# Side chains at the interface of a minibinder and an Asp23/Gls24 protein

The target is an Asp23/Gls24 family envelope stress response protein from Sulfobacillus harzensis, possibly just one domain of it. Its site consists of a strand, the helix beside it and the adjoining loops.

Target sequence: MPTIHIANDVIAEIAALAATEVEGVKGLAGGVASGLNDMLGRRSQSRGVRVDVEDRQVDLAVSLTVKYGVRIPEVAQKVQEHVKAQVERTTGLVVRTVDIHIQGVAFKTDEQADKQGG

Starting binder, 94 residues: SLEEAEDEAFLERMEEVGAQLVDFMGFDGEPEIERDGNVITVSIDGREVFTIEADLERRRARWRMSPDYDRRNYDVDMEIDENFILRATIRRRL

Backbone model:
């Protein structure tokens, strides 16, 4: 029984765009099924953003990758601030949390033939 | 033994991860890496900035920033998985 449906995919799109606008963000991670977004598929998720809305409050989880060499805390904080601001401005909802999940930061592997024994 | 060699290789790799995390976390200065058992301590100018505690059974590690760091604006949890991929969760306190 839905009582309020502010299109979660719209919220996710706003958050995704906002996240990618931040310097240091390489892209959103965990994009799934974007090539299969037919009418039978799920269009409710933008890649790498999960949205949970209750009583006009929004919790967001943004999965992203960052450019090599960035200062992770600075980028994450800027993403959180920008996403919160853009979602609140555009939707009128209150953003309660913006969790940033930084995925797949690969460490430099100057021994890439490396670790053959272990 | 083979198990000991594998453990040592994993820990050596984690020391390399610790050195790289200095840059990712925005610390300035040359890291000083010390290892005691399964705990790797990273210091700059003689001050601990963070530790990495390795779980040799699971081939994972947990990062912990020095308590001296300012956390007023955010909390950070970071883990390094068995494939040496960093996952970080950052929550801003509002």
């Amino acid at each position: 029984m839905p009582t309020i449906h502010i299109a979660n995919d719209v919220i996710a799109e706003i958050a995704a765009l906002a996240a990618t606008e931040v310097e240091g963000v390489k892209g959103l991670a965990g994009g799934v099924a974007s090539g299969l977004n037919d009418m039978l598929g799920r269009r409710s998720q933008s890649r790498g953003v999960r949205v949970d809305v209750e009583d006009r409050q929004v919790d967001l989880a943004v999965s992203l990758t960052v450019k090599y060499g960035v200062r992770i805390p600075e980028v994450a904080q800027k993403v959180q601030e920008h996403v919160k601001a853009q979602v609140e401005r555009t939707t009128g909802l209150v953003v309660r949390t913006v969790d940033i999940h930084i995925q797949g930061v690969a460490f430099k592997t100057d021994e890439q033939a490396d670790k053959q024994g272990g | 033994s083979l198990e000991e060699a594998e453990d040592e290789a994993f820990l050596e790799r984690m020391e390399e991860v610790g050195a790289q995390l200095v840059d990712f976390m925005g610390f300035d200065g040359e890291p000083e890496i010390e290892r005691d058992g399964n705990v790797i301590t990273v210091s700059i100018d003689g001050r601990e900035v963070f530790t990495i505690e390795a779980d040799l059974e699971r081939r994972r590690a947990r990062w912990r920033m020095s308590p001296d760091y300012d956390r007023r604006n955010y909390d950070v949890d970071m883990e390094i998985d068995e494939n040496f991929i960093l996952r970080a969760t950052i929550r801003r306190r509002l």

The binder's strand 6 pairs its backbone with the target strand around I100 to V105, while the binder's helix 1 lies against target I72, P73 and F107. Every structure here, and every gain, loss or tie, is a computational estimate rather than a measurement. Each step swaps binder residues in the best design so far and is compared with that design.

## Step 1: R72E

The modelled interaction is essentially unchanged. Binder position 72 sits in a loop, and neither arginine nor glutamate makes steady contact with the target, which probably explains why a charge reversal matters so little. The starting design stays.

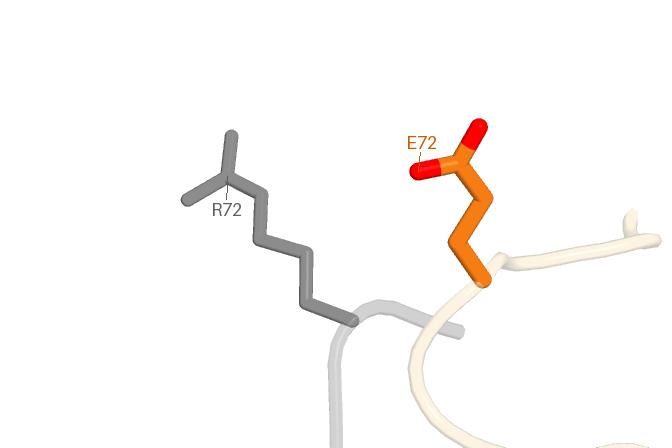
Binder swap R72E, with the old side chain gray and the new one orange; target residues, blue in the close-ups, are too distant to appear here. These views use one predicted model apiece and draw its polar contacts as dashes; a bond that most other predictions lack is treated as absent in the text.

## Step 2: I90Q

This variant is expected to be a weaker binder. In strand 6, binder I90 packs against target A76 and I102. Glutamine keeps the A76 contact and adds hydrogen bonds to target Q80 and the P73 backbone, but leaves I102. The salt bridge from binder R91 to target D99 also goes. An amide must shed water to enter this largely nonpolar spot, and the new bonds may not repay that cost. I90 stays.

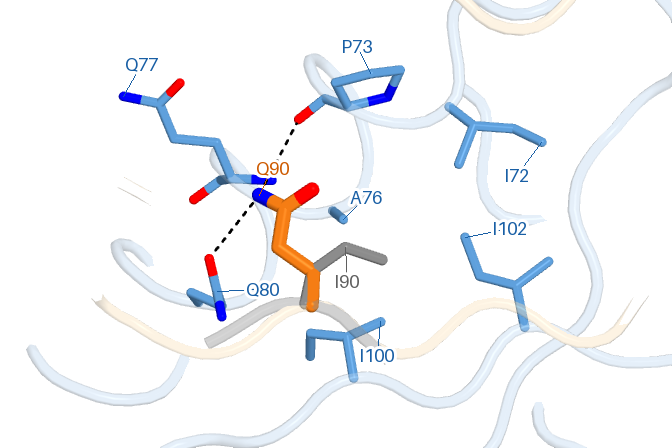
Binder swap I90Q among target P73, A76, Q80, I100 and I102.

## Step 3: L86I + R91L

The modelled interaction gets weaker. Both positions are in strand 6. Binder I86 packs against target V105 and F107 as leucine does, and adds a backbone hydrogen bond to target G104. Binder L91 still touches target D99 but cannot form arginine's salt bridge. Either the lost charge pairing or the branching of isoleucine could be responsible, and both swaps are dropped.

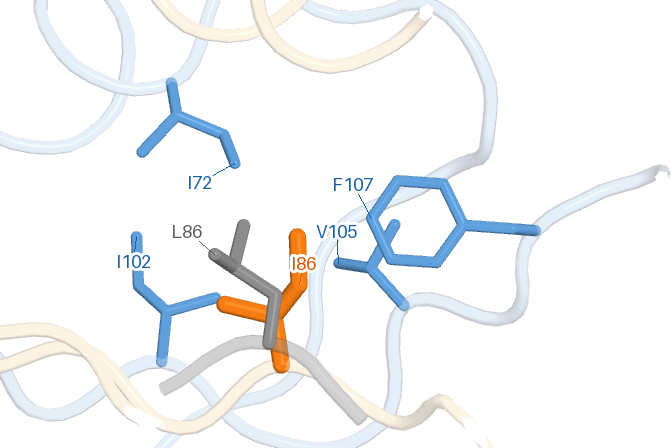
Binder swap L86I with target I72, I102, V105 and F107.

## Step 4: E16A + F24M

With these two swaps in helix 1, the design is expected to be a stronger binder. Binder E16 sits near target D110, a like charge, whereas alanine has no steady contact. Binder M24 retains phenylalanine's backbone hydrogen bond to target I72 and its packing on I72 and V105, but gives up Y68 and F107. Relief of repulsion or a better fit by flexible methionine could explain the gain; this step cannot separate them. Both swaps are carried forward.

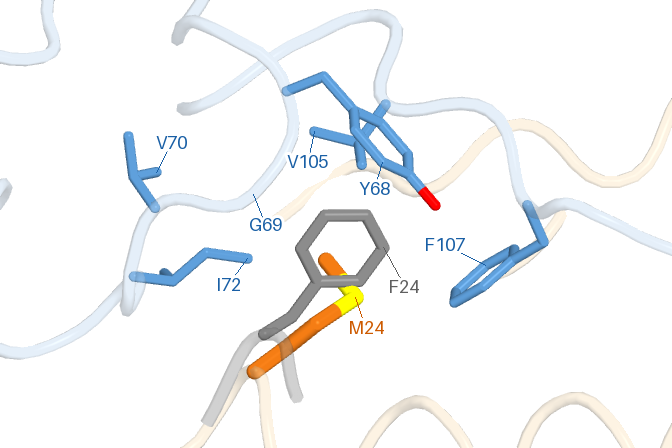
Binder swap F24M near target Y68, I72, V105 and F107.

## Step 5: Q20Y + R87I

Here the modelled interaction gets much weaker. Binder Q20, in helix 1, normally packs against target F107 and K108 and hydrogen-bonds to the K108 backbone, while binder R87, in strand 6, only grazes target I102 to G104. The variant cannot be placed reliably on the target, so there are no trustworthy new contacts to explain the loss. Neither swap is kept.

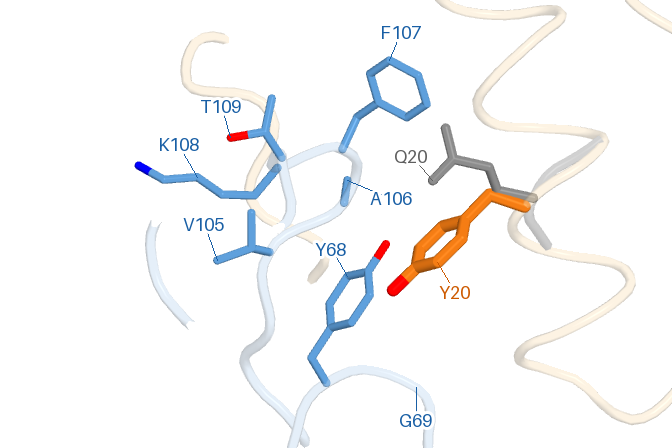
Binder swap Q20Y with target A106, F107, K108 and T109.

## Step 6: R87W

A weaker binder is expected. Tryptophan at binder position 87 packs against target Q103, which arginine only brushes. The added contact does not explain the decline, though a large ring may be a poor match for this polar neighbour. The swap is discarded.

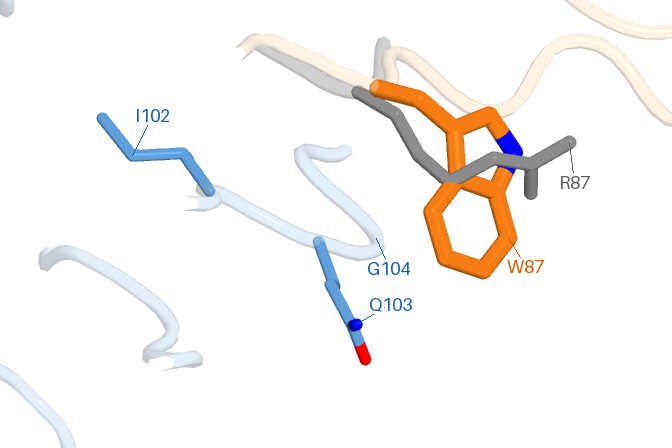
Binder swap R87W beside target I102, Q103 and G104.

## Step 7: R87N + R92F

The modelled interaction gets stronger. Both swaps replace strand 6 arginines that, in the best design so far, hardly reach the target. Binder N87 hydrogen-bonds to the backbone of target G104, and binder F92 lies against A76, Q77 and Q80 of the target helix. A short amide suits an accessible backbone group, and a flat ring can cover a helix surface, so either may contribute. Both are carried forward.

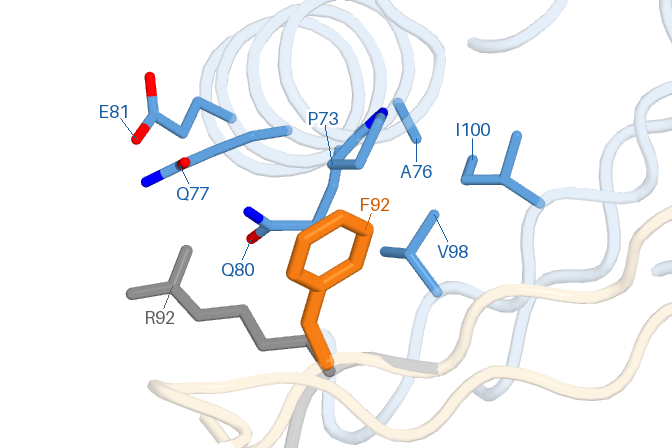
Binder swap R92F with target A76, Q77, Q80 and E81.

## Step 8: M25F + A88S

This pair is expected to make a weaker binder. In helix 1, binder F25 contacts target I72 and P73, just as methionine does. In strand 6, binder S88 keeps the backbone hydrogen bond to target I102 and now packs against it, placing a hydroxyl by a hydrocarbon side chain.

Nearby, binder I85 and L86 lose contacts with target G104, although binder R13 gains a salt bridge to target D110. Disturbed strand pairing is a possible cause, but it cannot be assigned to one swap. Both are dropped.

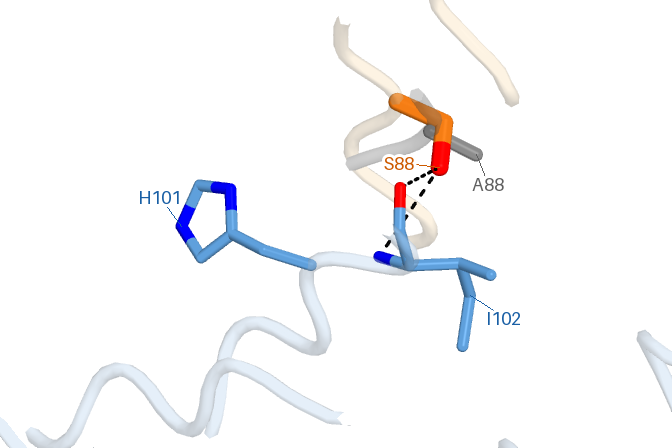
Binder swap A88S next to target H101 and I102.

## Step 9: A16E

Restoring glutamate leaves the modelled interaction about the same. Binder E16 just brushes target T109, where alanine has no steady contact. Because this undoes half of step 4 at no clear cost, F24M is the likelier source of that gain. A16 stays.

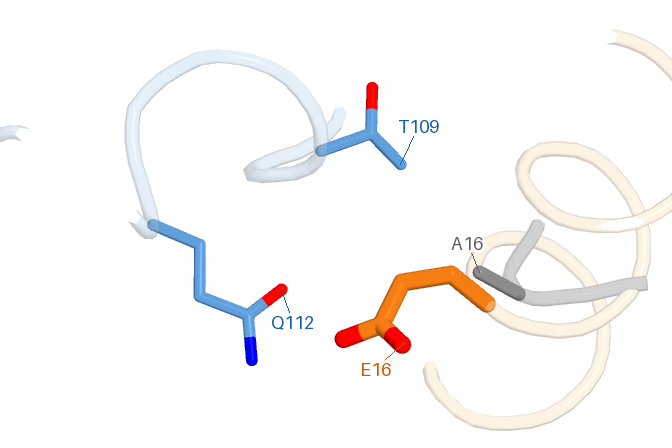
Binder swap A16E near target T109 and Q112.

## Step 10: R91K

The variant is expected to bind about as well. In the best design so far, binder R91 rests against target D99 without a salt bridge, and lysine does likewise. Both offer a long, positive side chain near an acid, which may make them interchangeable. R91 stays.

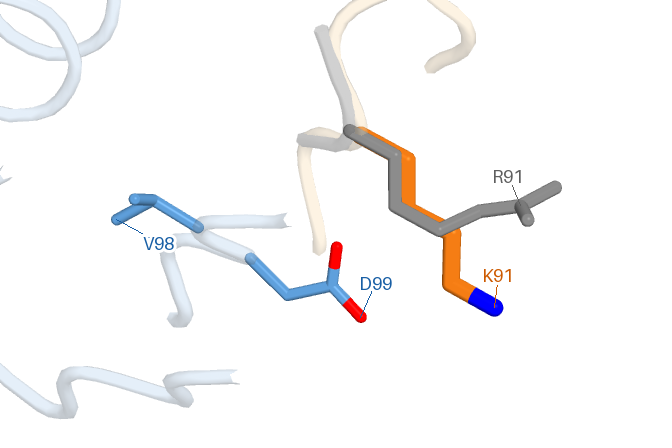
Binder swap R91K beside target V98 and D99.

## Step 11: M25W + F92E

A much weaker binder is expected from this pair. Binder W25 still contacts target I72 and P73, but binder E92 abandons phenylalanine's packing on the target helix and only skims Q80 and R96 to D99. The salt bridge from binder D28 to target R71 disappears too. Losing the ring at 92 is a plausible cause, though tryptophan's bulk may share the blame. Neither swap survives.

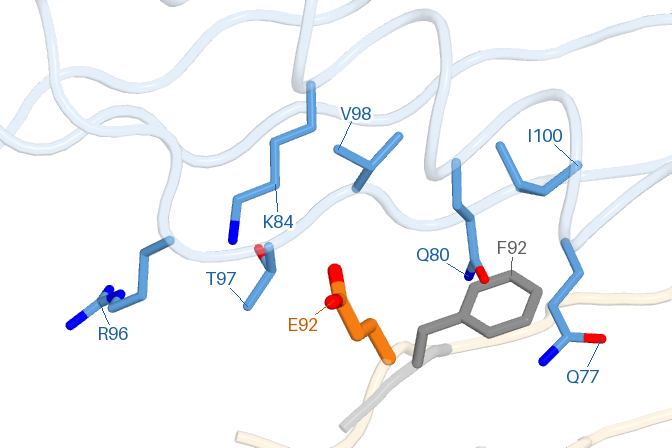
Binder swap F92E with target Q77, Q80, R96 and V98.

## Step 12: A88L

The modelled interaction gets far weaker. Binder L88 keeps alanine's backbone hydrogen bond to target I102 and adds packing on I72 and I102, while binder I90 loses touch with I102. Although the chemistry matches, leucine may crowd a space that already fits a methyl group. More contact need not mean a better fit, and A88 stays.

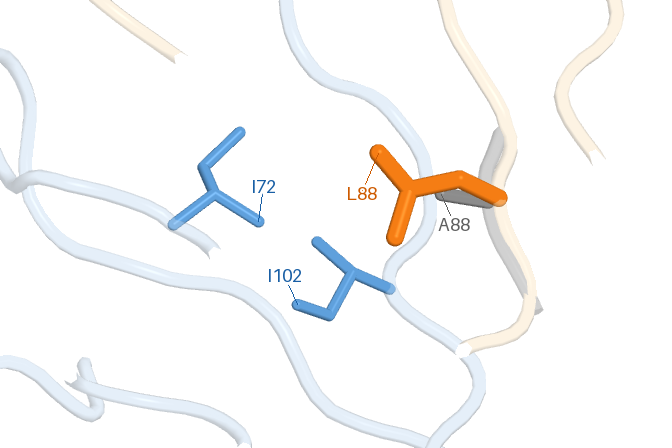
Binder swap A88L against target I72 and I102.

## Step 13: M25Q

This design is expected to be a much weaker binder. Binder M25 covers target I72 and P73; glutamine leaves P73 and hydrogen-bonds to the I72 backbone. Its neighbours shift as well: binder M24 switches its backbone partner from target I72 to G69, and binder D28 loses its salt bridge to target R71. The amide seems to pull helix 1 out of position where a similarly sized nonpolar chain holds it. M25 stays.

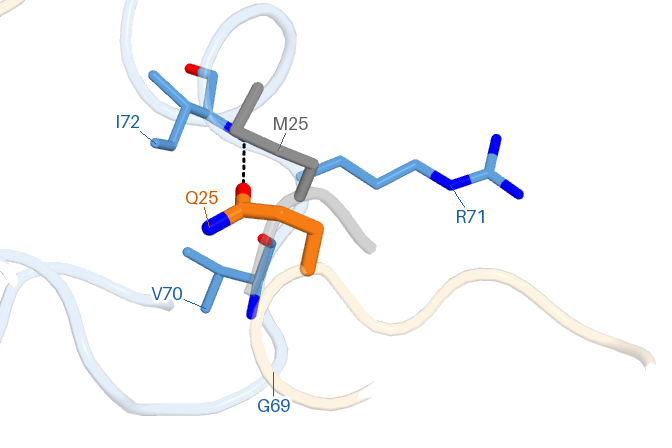
Binder swap M25Q near target G69, R71 and I72, with the old binder laid onto the new pose.

## Step 14: A88R + T89L

The modelled interaction becomes much weaker. Binder R88 loses the backbone hydrogen bond to target I102 and makes only glancing contact. Binder L89 packs on target H101 and Q103 but lacks threonine's hydrogen bond to H101. Binder N87 also lets go of target G104. Crowding at 88 would agree with step 12, though the lost hydroxyl at 89 may matter too. Both swaps are dropped.

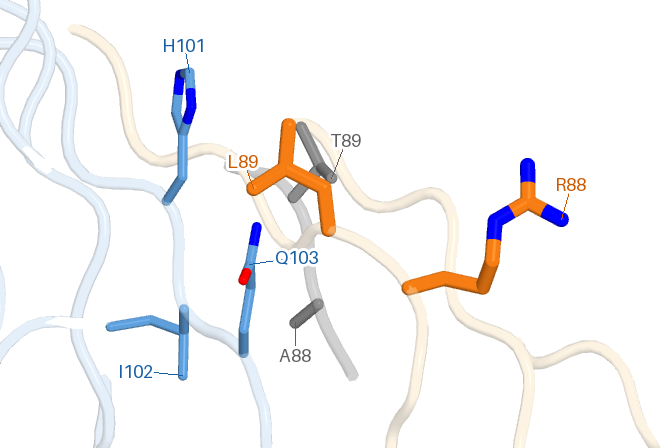
Binder swaps A88R + T89L along target H101, I102 and Q103, with the old binder laid onto the new pose.

## Step 15: Q20L + Y74F

Together these are expected to give a far weaker binder. Binder L20 still packs on target F107 but loses glutamine's contact with K108, including the hydrogen bond to its backbone. In strand 5, binder F74 touches target P73 as tyrosine does. The bond from binder N87 to target G104 is also lost. The larger local change is at 20, which suggests the amide matters, but neither swap is tested alone. Both are discarded.

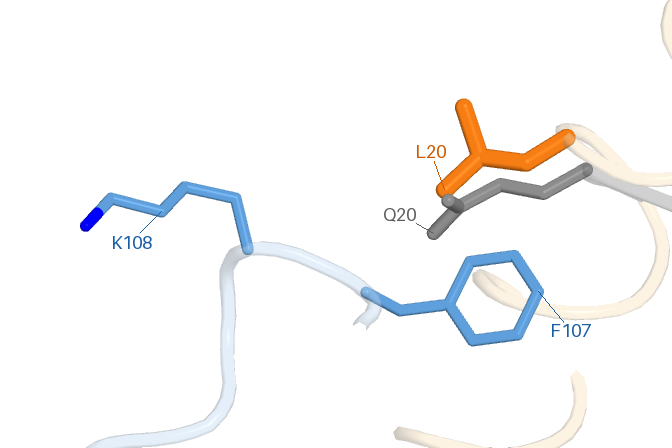
Binder swap Q20L with target F107 and K108.

## Step 16: L86M

The modelled interaction gets stronger. Binder M86 has the same partners as leucine, with backbone hydrogen bonds to target G104 and V105 and packing on V105 and F107. Elsewhere, binder G26 regains a hydrogen bond to target R71 and binder R91 its salt bridge to target D99, while binder I90 slips off target I102. Unbranched methionine may let the strand settle better, although its own contacts do not explain the gain. The swap is carried forward.

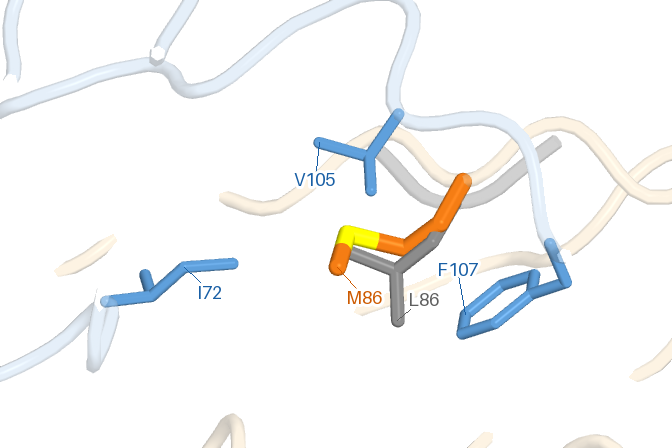
Binder swap L86M with target I72, V105 and F107.

## Step 17: A16E

No clear change in binding is predicted. Binder E16 now sits near the like charge of target D110, which alanine does not contact. Any repulsion appears minor, perhaps because water screens it at the edge of the interface. A16 stays.

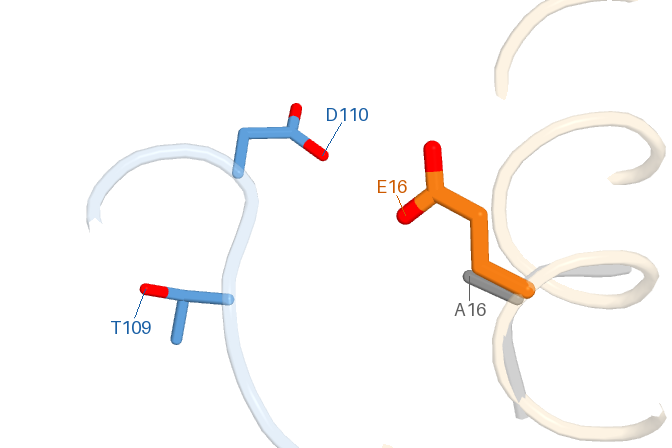
Binder swap A16E near target T109 and D110.

## The final design

The best design overall comes from step 16 and carries E16A + F24M + L86M + R87N + R92F. It is expected to be a much stronger binder than the start, and its interface is modelled with confidence.

Final sequence: SLEEAEDEAFLERMEAVGAQLVDMMGFDGEPEIERDGNVITVSIDGREVFTIEADLERRRARWRMSPDYDRRNYDVDMEIDENFIMNATIRFRL

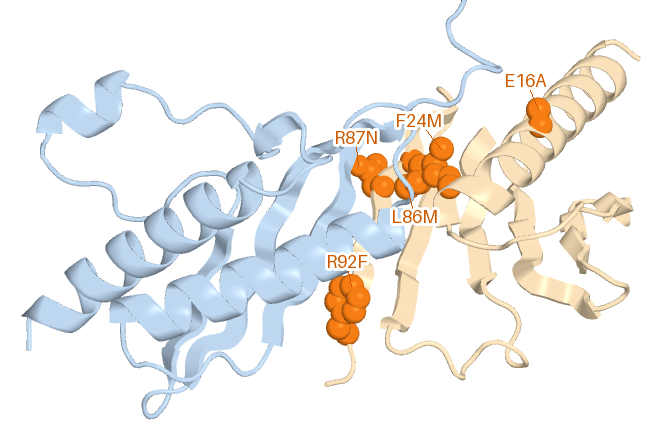
The whole final complex, with the target pale blue, the binder pale orange and the side chains that differ from the start as orange spheres.

## What this target wants from a binder

The predictions favor a binder strand that pairs its backbone with the target from I100 to F107. Along that strand, they favor methionine at binder position 86 against target V105 and F107, a small alanine at 88, and nonpolar isoleucine at 90 by target A76. Binder N87 bonding to target G104 and binder F92 covering the target helix are favored as a pair. Threonine at 89 suits target H101, though it is never changed alone, and arginine or lysine serves at 91 near target D99.

In helix 1, the predictions favor methionines at binder positions 24 and 25 over target I72, P73 and V105, and probably glutamine at 20 to reach the target K108 backbone. Binder positions 16 and 72 tolerate the charge changes tried.

The swaps to avoid, on these estimates, are bulk at binder position 88, tryptophan at 87, and glutamine at 25 or 90. Each of these can add contacts or hydrogen bonds while the predicted binding falls.